# Designing a nanobody against a Marinobacter SOS cell division inhibitor

The target was an SOS cell division inhibitor from an unclassified Marinobacter, possibly just one domain of it. The site was a mostly helical surface rich in acidic side chains.

Target sequence: MPLTLEKLDDLNDELRQALVAENWSGFSDLNSLIQPAVEGVMTSLRAGEVSPEAVQERLETLQSLCLEAQGGAERTREEARAALKDIQRNQQATRAYHNVQGGPAG

Starting nanobody: QVQLVESGGGLVQAGGSLRLSCAVSGRTDSVKVSGWFRQAPGKEREFVATIFKLSGVTLYADSVKGRFTISRDTAKNMVFLQMNSLKIEDTALYYCAVITKRGYDSPSDPDDYDYWGQGTQVTVSS

The predicted pose of the binder on its target:
């Protein structure tokens, strides 16, 4: 098995583990490895060193992992956005309370 | 075809620190995941920490998060576990282990690890 195919397999394994753990920063760190790994297997494919079926199987796995991570990360961003809105409301209420109590001595 | 030797265990007071080392030899290029597990007397072996080959991403058991740090020196084929703020409950035999197989299910499952060290004893006293 060419080294390029092994590298894509290792990458897919680590992406899957980051996804299962909901480790979005870890998944994001792995993103920079995707393009080089894909370019590597495509070079091996053009050289006749790997079958199109073996490459396609691994690219489908990679695509599935990225799509699933995209949905999970979106849900996480939505939860953070809701929390920030609550914090902002509480900050506004706190400022209004301070203005009543700590306003100018006049 | 991979050999693991742990060191650095010993007796330490609660609140203290220890650093465990794992020397990895043999077919070190086949290692995909490195991890630490521990086993207290009368208990099952439990996951402590893991580090992945490509990303260097780390995972920790909830019981050790913020206190333990797994790290590695790839040039020397060493894996480390820095243990801070040690508690009596951390007393155990600590094992270094690796996954060399492809398609492993979980880095926290000892059944996915195919090579193990002999362990190093950590004893935390009050």
């Amino acid at each position: 098995m060419p080294l390029t195919l092994e590298k894509l397999d290792d990458l897919n394994d680590e992406l899957r583990q980051a996804l299962v753990a909901e480790n979005w920063s870890g998944f994001s760190d792995l993103n920079s490895l995707i393009q080089p790994a894909v370019e590597g297997v495509m070079t091996s494919l053009r050289a006749g060193e790997v079958s199109p079926e073996a490459v396609q199987e691994r690219l489908e796995t990679l695509q599935s992992l990225c799509l699933e991570a995209q949905g999970g990360a979106e849900r996480t961003r939505e939860e953070a956005r809701a929390a920030l809105k609550d914090i902002q409301r509480n900050q506004q209420a706190t400022r209004a309370y301070h203005n009543v109590q700590g306003g100018p001595a006049g | 075809q991979v050999q693991l030797v742990e060191s650095g265990g010993g007796l330490v007071q609660a609140g203290g620190s220890l650093r465990l080392s794992c020397a990895v030899s043999g077919r070190t290029d086949s290692v995909k995941v490195s991890g630490w597990f521990r086993q207290a007397p009368g208990k099952e072996r439990e996951f402590v920490a893991t580090i992945f080959k490509l990303s260097g991403v780390t995972l920790y058991a909830d019981s050790v998060k913020g206190r333990f740090t797994i790290s590695r020196d790839t040039a020397k084929n060493m894996v480390f576990l820095q243990m801070n703020s040690l508690k009596i409950e951390d007393t155990a035999l600590y094992y270094c282990a690796v996954i060399t197989k492809r398609g492993y299910d979980s880095p926290s499952d000892p059944d996915d690890y195919d090579y193990w060290g002999q362990g190093t004893q950590v004893t935390v006293s009050s």

All structures and binding changes here were computed, not measured. Numbering runs sequentially along each chain rather than following an antibody scheme.

Initially, the binder's CDR1 reached target Asp10, CDR2 gathered around target Glu14, and CDR3 met target Asp9, Asp13, Arg16 and Gln17. Each mutant was made from the best binder so far, called the parent sequence.

## 1. Asp105 to Pro

With Asp105 to Pro in CDR3, the binder was predicted to bind about as tightly as before. Both residues hydrogen-bonded to target Gln17 through a backbone contact, which may explain why the carboxylate was dispensable. The parent sequence kept Asp105.

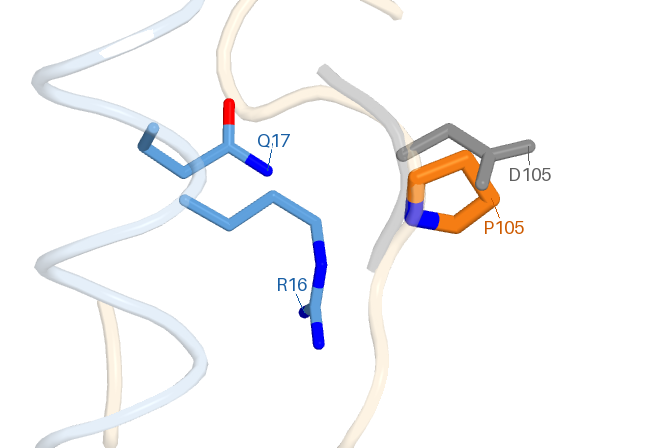
Asp105 to Pro beside target Arg16 and Gln17, with the old side chain gray, the new one orange and target residues blue. These views use one predicted model apiece and draw its polar contacts as dashes; a bond that most other predictions lack is treated as absent in the text.

## 2. Leu54 to Ala and Arg102 to Asn

In the predictions, Leu54 to Ala (CDR2) with Arg102 to Asn (CDR3) seemed very unfavorable to binding. Leu54 had rested against target Asp10, Leu11 and Glu14, while Arg102 had formed salt bridges with target Asp9 and Asp13. The mutant could not be placed reliably and was dropped, with neither replacement separately to blame.

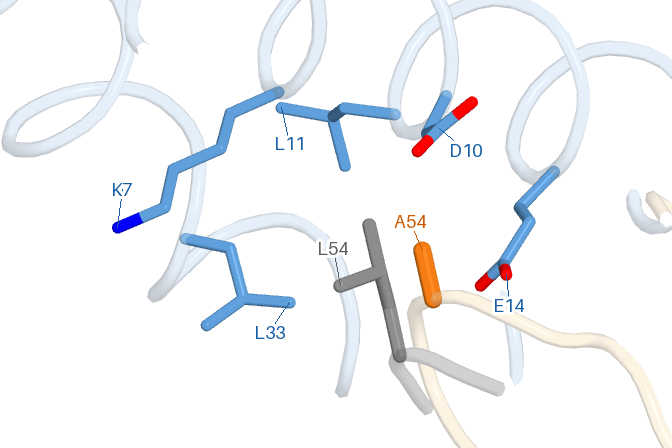
Leu54 to Ala among target Lys7, Asp10, Leu11, Glu14 and Leu33.

## 3. Ser55 to Val

For Ser55 to Val in CDR2, the computed call was better binding. Serine had hydrogen-bonded to target Glu14 and touched target Leu30. Valine gave up those bonds and nestled against target Asp29, Leu30 and Leu33, while binder Leu54 also reached Leu30. Covering these leucines was probably worth more than the polar contacts. Val55 entered the parent sequence.

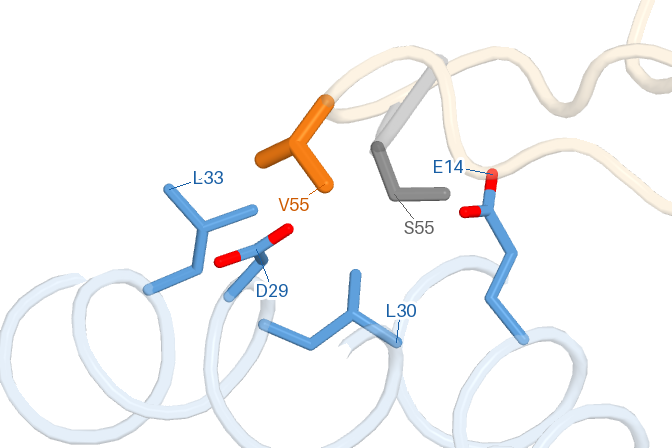
Ser55 to Val with target Glu14, Asp29, Leu30 and Leu33.

## 4. Tyr104 to Leu

Introduced into CDR3, Tyr104 to Leu was a large setback for predicted binding. Tyrosine had lain against target Asp13 and Gln17, with a backbone hydrogen bond to target Arg16. Leucine perhaps could not substitute for the flat ring, although its placement was too uncertain to tell. Tyr104 stayed.

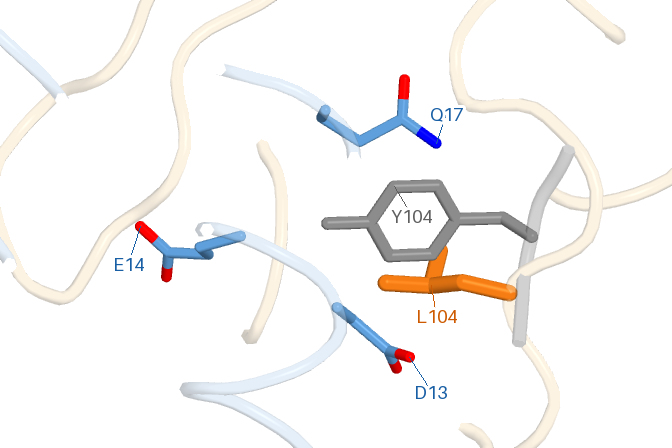
Tyr104 to Leu near target Asp13, Glu14 and Gln17.

## 5. Phe52 to Ile

With Phe52 to Ile in CDR2, the binder was predicted to bind far less tightly. The ring had covered target Glu14 and Gln17, a surface that a branched side chain may fit poorly. No dependable arrangement emerged, and Phe52 was retained.

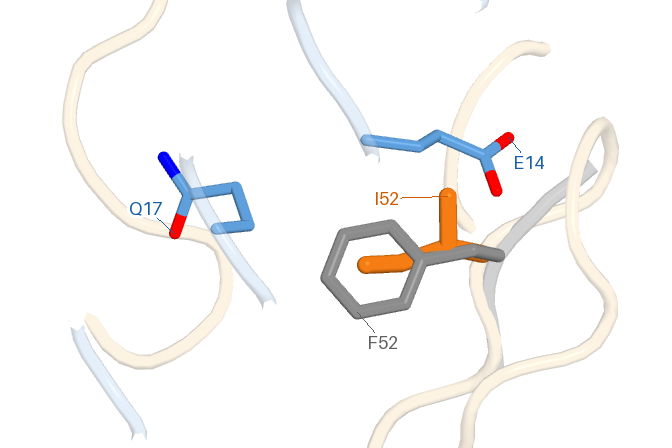
Phe52 to Ile, overlaid on the parent's pose, with target Glu14 and Gln17.

## 6. Lys32 to Gly

Placed in CDR1, Lys32 to Gly seemed unfavorable to modelled binding. The salt bridge to target Asp10 vanished, and glycine only grazed target Glu14. Binder Arg102 picked up a bridge to Asp10, apparently without compensating fully, and binder Gly103 lost its backbone hydrogen bond to target Asp13. The mutant was discarded.

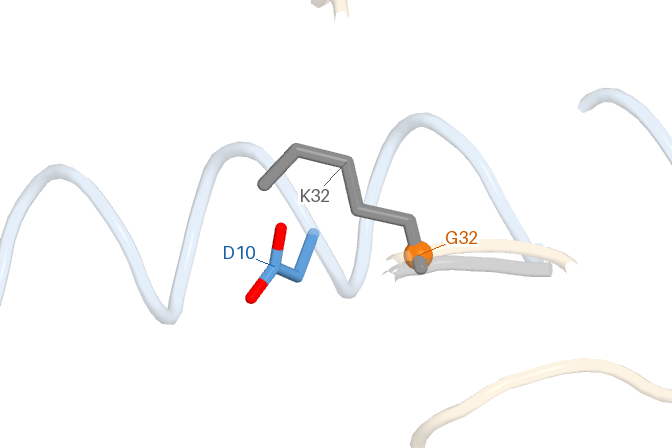
Lys32 to Gly opposite target Asp10.

## 7. Asp105 to Tyr

For Asp105 to Tyr, the computed call was far worse binding, so aspartate stayed. Its backbone hydrogen bond to target Gln17 could not be assessed in the mutant, which had no trustworthy placement. Since proline had been tolerated, bulk was a likelier problem than lost charge.

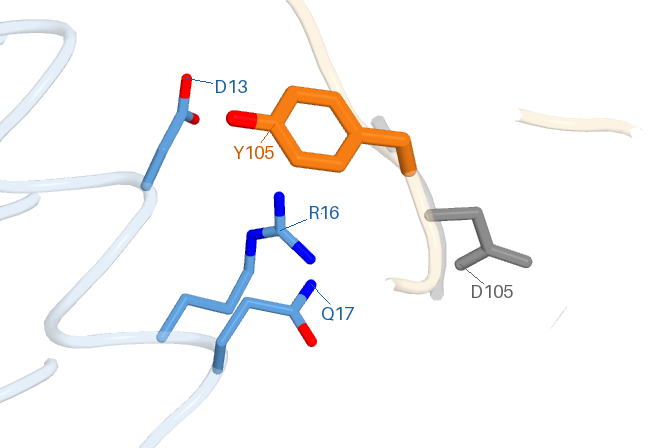
Asp105 to Tyr, overlaid on the parent's pose, with target Asp13, Arg16 and Gln17.

## 8. Lys32 to Asn

Introduced into the parent sequence, Lys32 to Asn was a major setback for predicted binding and was not kept. The complex was uncertain, but a short, neutral amide cannot reproduce lysine's salt bridge to target Asp10.

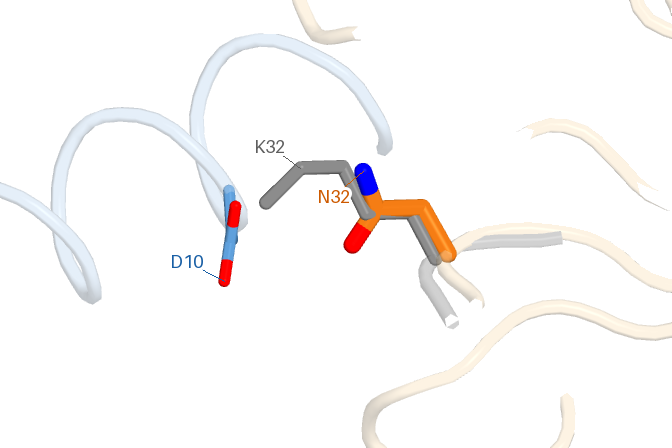
Lys32 to Asn beside target Asp10.

## 9. Lys32 to Glu

With Lys32 to Glu, the binder was expected to bind far less tightly. No reliable geometry emerged, though an acid facing target Asp10 would plausibly turn attraction into repulsion. Lys32 remained.

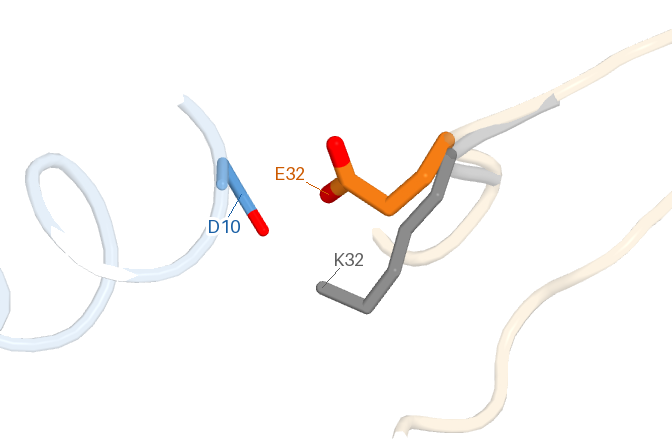
Lys32 to Glu, overlaid on the parent's pose, facing target Asp10.

## 10. Tyr104 to Trp

Tyr104 to Trp seemed strongly unfavorable to computed binding. Tryptophan contacted target Asp13, Glu14 and Gln17 but lacked tyrosine's backbone hydrogen bond to target Arg16. Binder Val55, Val57 and Asp105 also lost their respective interactions with target Leu33, Gly26 and Gln17, suggesting that the larger ring shifted both loops. Tyrosine was kept.

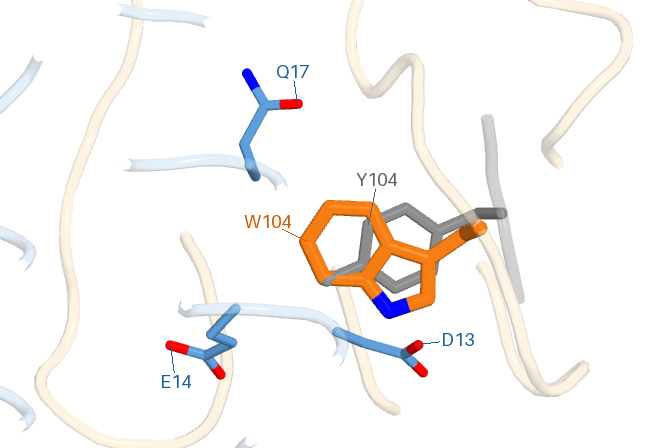
Tyr104 to Trp against target Asp13, Glu14 and Gln17.

## 11. Lys101 to Arg and Arg102 to Ser

For Lys101 to Arg with Arg102 to Ser in CDR3, the predicted call was better binding. Neither residue at binder position 101 touched the target consistently. Arg102 had formed a salt bridge with target Asp9, whereas serine merely brushed target Asp9 and Asp13. These contacts did not explain the gain, and neither replacement could be credited alone. Both were carried forward.

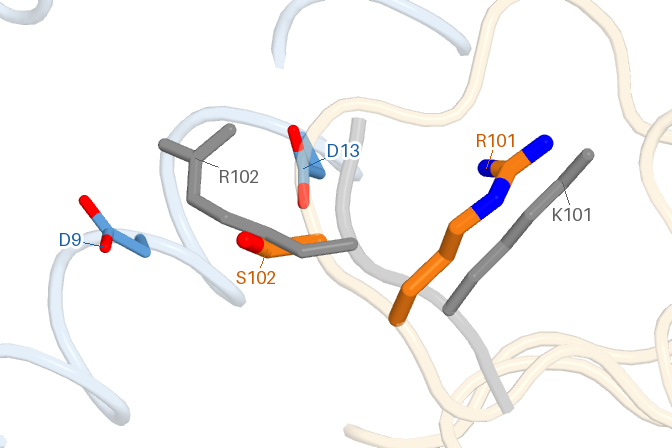
Lys101 to Arg and Arg102 to Ser with target Asp9 and Asp13.

## 12. Val57 to Thr

Introduced into CDR2, Val57 to Thr improved predicted binding. Valine had sat against target Gly26, while threonine made only light contact with target Asn23 and Gly26. A similarly shaped side chain bearing a hydroxyl may have suited this polar spot better. Thr57 joined the parent sequence.

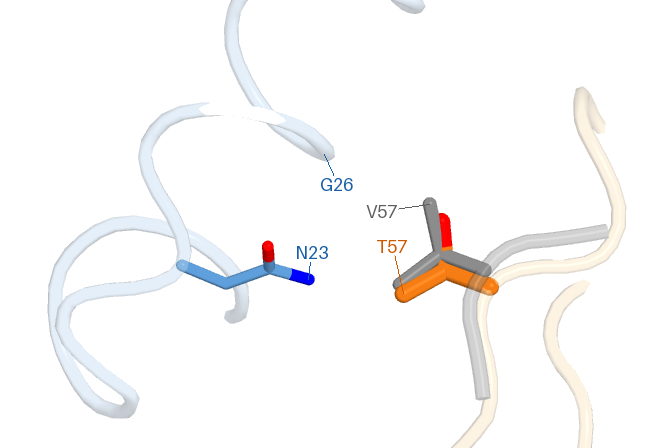
Val57 to Thr near target Asn23 and Gly26.

## 13. Thr100 to Val and Pro107 to Asn

With Thr100 to Val and Pro107 to Asn in CDR3, modelled binding was about as tight as before. Binder position 100 made no lasting target contact either way. Asn107 kept proline's contact with target Gln17 and added hydrogen bonding. Binder Val55 also reached target Leu33, and binder Leu59 met target Ala21 and Asn23. The extra contacts brought no clear benefit, and neither replacement was adopted.

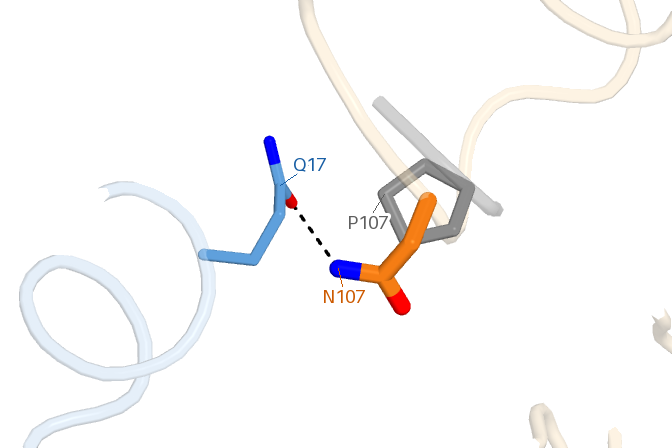
Pro107 to Asn beside target Gln17.

## 14. Leu54 to Tyr

Placed in the parent sequence, Leu54 to Tyr seemed highly unfavorable to predicted binding. Leucine had fitted against target Asp10, Leu11, Glu14, Leu30 and Leu33. Tyrosine reached target Lys7 and hydrogen-bonded to Asp10 but left Leu11 and Leu30, probably a poor trade of hydrophobic contact. Binder Leu54 stayed.

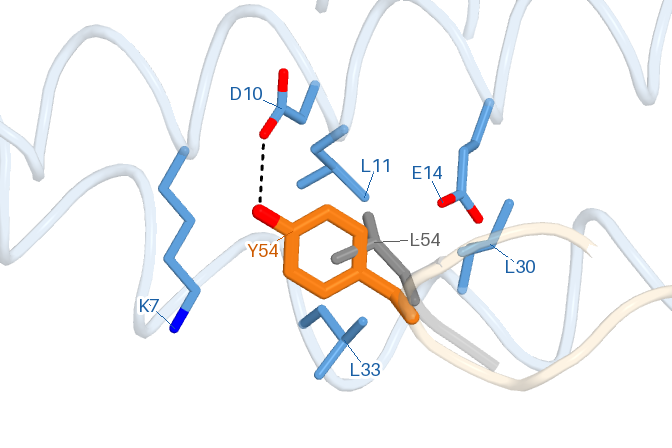
Leu54 to Tyr among target Lys7, Asp10, Leu11, Glu14, Leu30 and Leu33.

## 15. Phe52 to Ser

For Phe52 to Ser, the computed call was worse binding. A hydrogen bond to target Glu14 replaced the ring's packing against target Glu14 and Gln17. Binder Lys53 lost its salt bridge to target Asp10, and binder Leu54 left target Asp10 and Leu11. New hydrogen bonds from binder Thr57 and Ser102 to target Asn23 and Asp10, respectively, apparently fell short. The mutant was dropped.

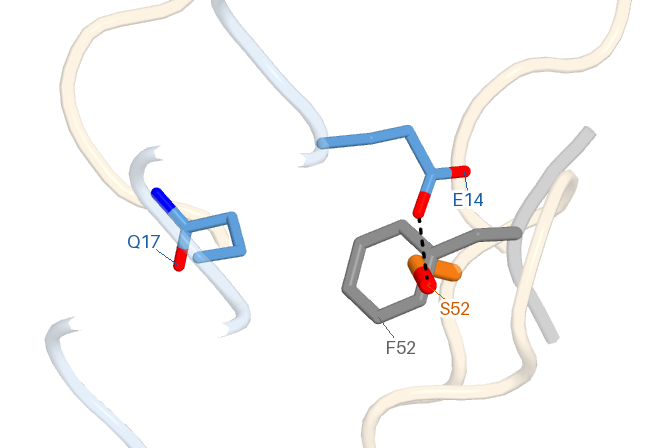
Phe52 to Ser with target Glu14 and Gln17.

## 16. Val55 to Ser and Thr57 to Ser

Introduced together, Val55 to Ser and Thr57 to Ser were a setback for predicted binding. Ser55 regained hydrogen bonding to target Glu14 but lost target Asp29, and binder Leu54 lost target Leu30. Ser57 skimmed target Asn23, no longer reaching Gly26. Looser CDR2 packing was a plausible cause, and neither replacement was kept.

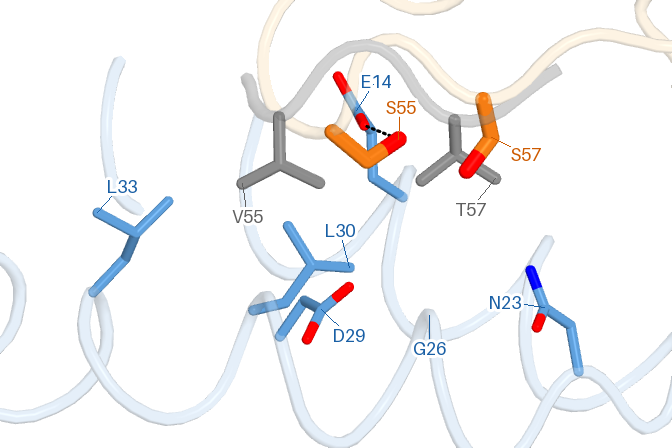
Val55 to Ser and Thr57 to Ser with target Glu14, Asn23, Gly26, Asp29, Leu30 and Leu33.

## 17. Tyr104 to Leu

With Tyr104 to Leu in the updated parent sequence, the binder was again predicted to bind far less tightly. Leucine engaged target Asp13 but lacked tyrosine's contacts with target Arg16 and Gln17. Despite new CDR2 contacts, binder Lys53 lost its bridge to target Asp10, and binder Asp105 its bond to target Gln17. Tyrosine, which was retained, may have held the loops in register.

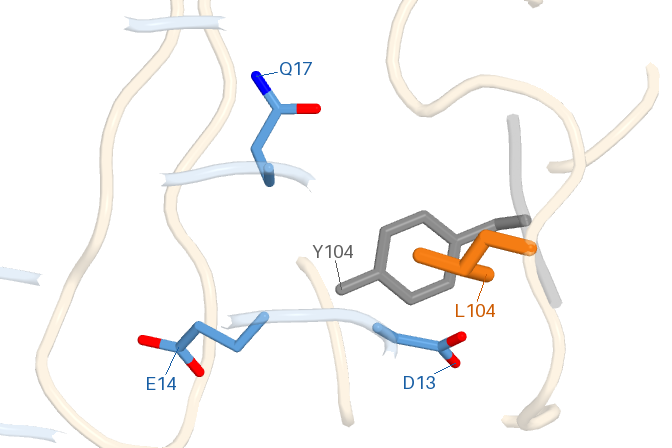
Tyr104 to Leu beside target Asp13, Glu14 and Gln17.

## 18. Val55 to Ser and Thr57 to Val

Val55 to Ser with Thr57 to Val, restoring both starting residues, seemed unfavorable to computed binding. Ser55 again exchanged contact with target Asp29 for hydrogen bonds to target Glu14, while Val57 only grazed target Asn23. Binder Leu54 lost target Leu30, and binder Pro107 lost target Gln17. This agreed with the earlier single replacements, and the parent sequence stood.

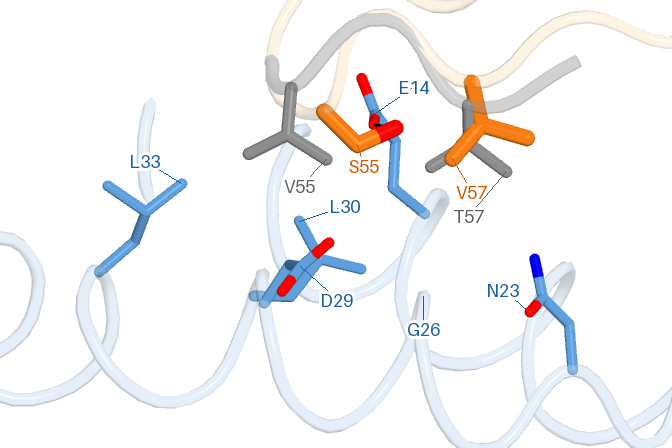
Val55 to Ser and Thr57 to Val with target Glu14, Asn23, Gly26, Asp29, Leu30 and Leu33.

## 19. Asp105 to Tyr

For Asp105 to Tyr in the updated parent sequence, the predicted call was far worse binding. The backbone hydrogen bond to target Gln17 survived, but binder Gly103 lost its bond to target Asp13, and binder Tyr104 its contacts with target Asp13 and Arg16. The added ring probably displaced its neighbors, and the mutant was discarded.

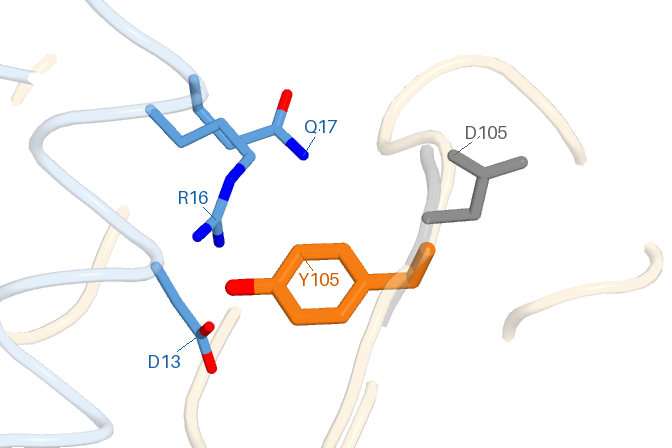
Asp105 to Tyr near target Asp13, Arg16 and Gln17.

## The final design and what the predictions favored

The best design carried Ser55 to Val, Val57 to Thr, Lys101 to Arg and Arg102 to Ser. It was predicted to bind far better than the starting nanobody, with a confidently modelled interface.

Final sequence: QVQLVESGGGLVQAGGSLRLSCAVSGRTDSVKVSGWFRQAPGKEREFVATIFKLVGTTLYADSVKGRFTISRDTAKNMVFLQMNSLKIEDTALYYCAVITRSGYDSPSDPDDYDYWGQGTQVTVSS

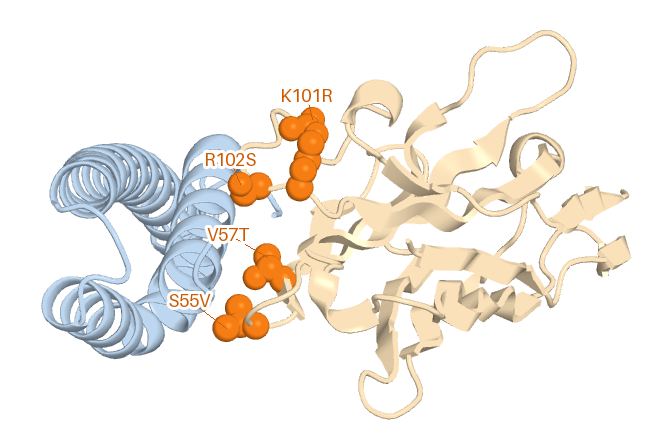
The final complex, with the target pale blue, the binder pale orange and side chains that differ from the start as orange spheres.

The predictions favored aliphatic side chains over the target's leucine patch (Leu11, Leu30 and Leu33), supplied by binder Leu54 and Val55, with a small polar Thr57 nearby. They favored the rings of binder Phe52 and Tyr104 across target Asp13, Glu14 and Gln17. Positive charge suited binder position 32, where lysine finally bridged target Glu6 and Asp10, with binder Lys53 also pairing with Asp10. Not every salt bridge was needed, since binder Arg101 with Ser102 was preferred despite losing the one to target Asp9.

In the binder, the predictions argued against replacing Lys32, removing the ring at 52, putting leucine or tryptophan at 104, or placing tyrosine at 54 or 105. At positions 52, 54 and 55, they consistently preferred nonpolar packing to an extra hydrogen bond.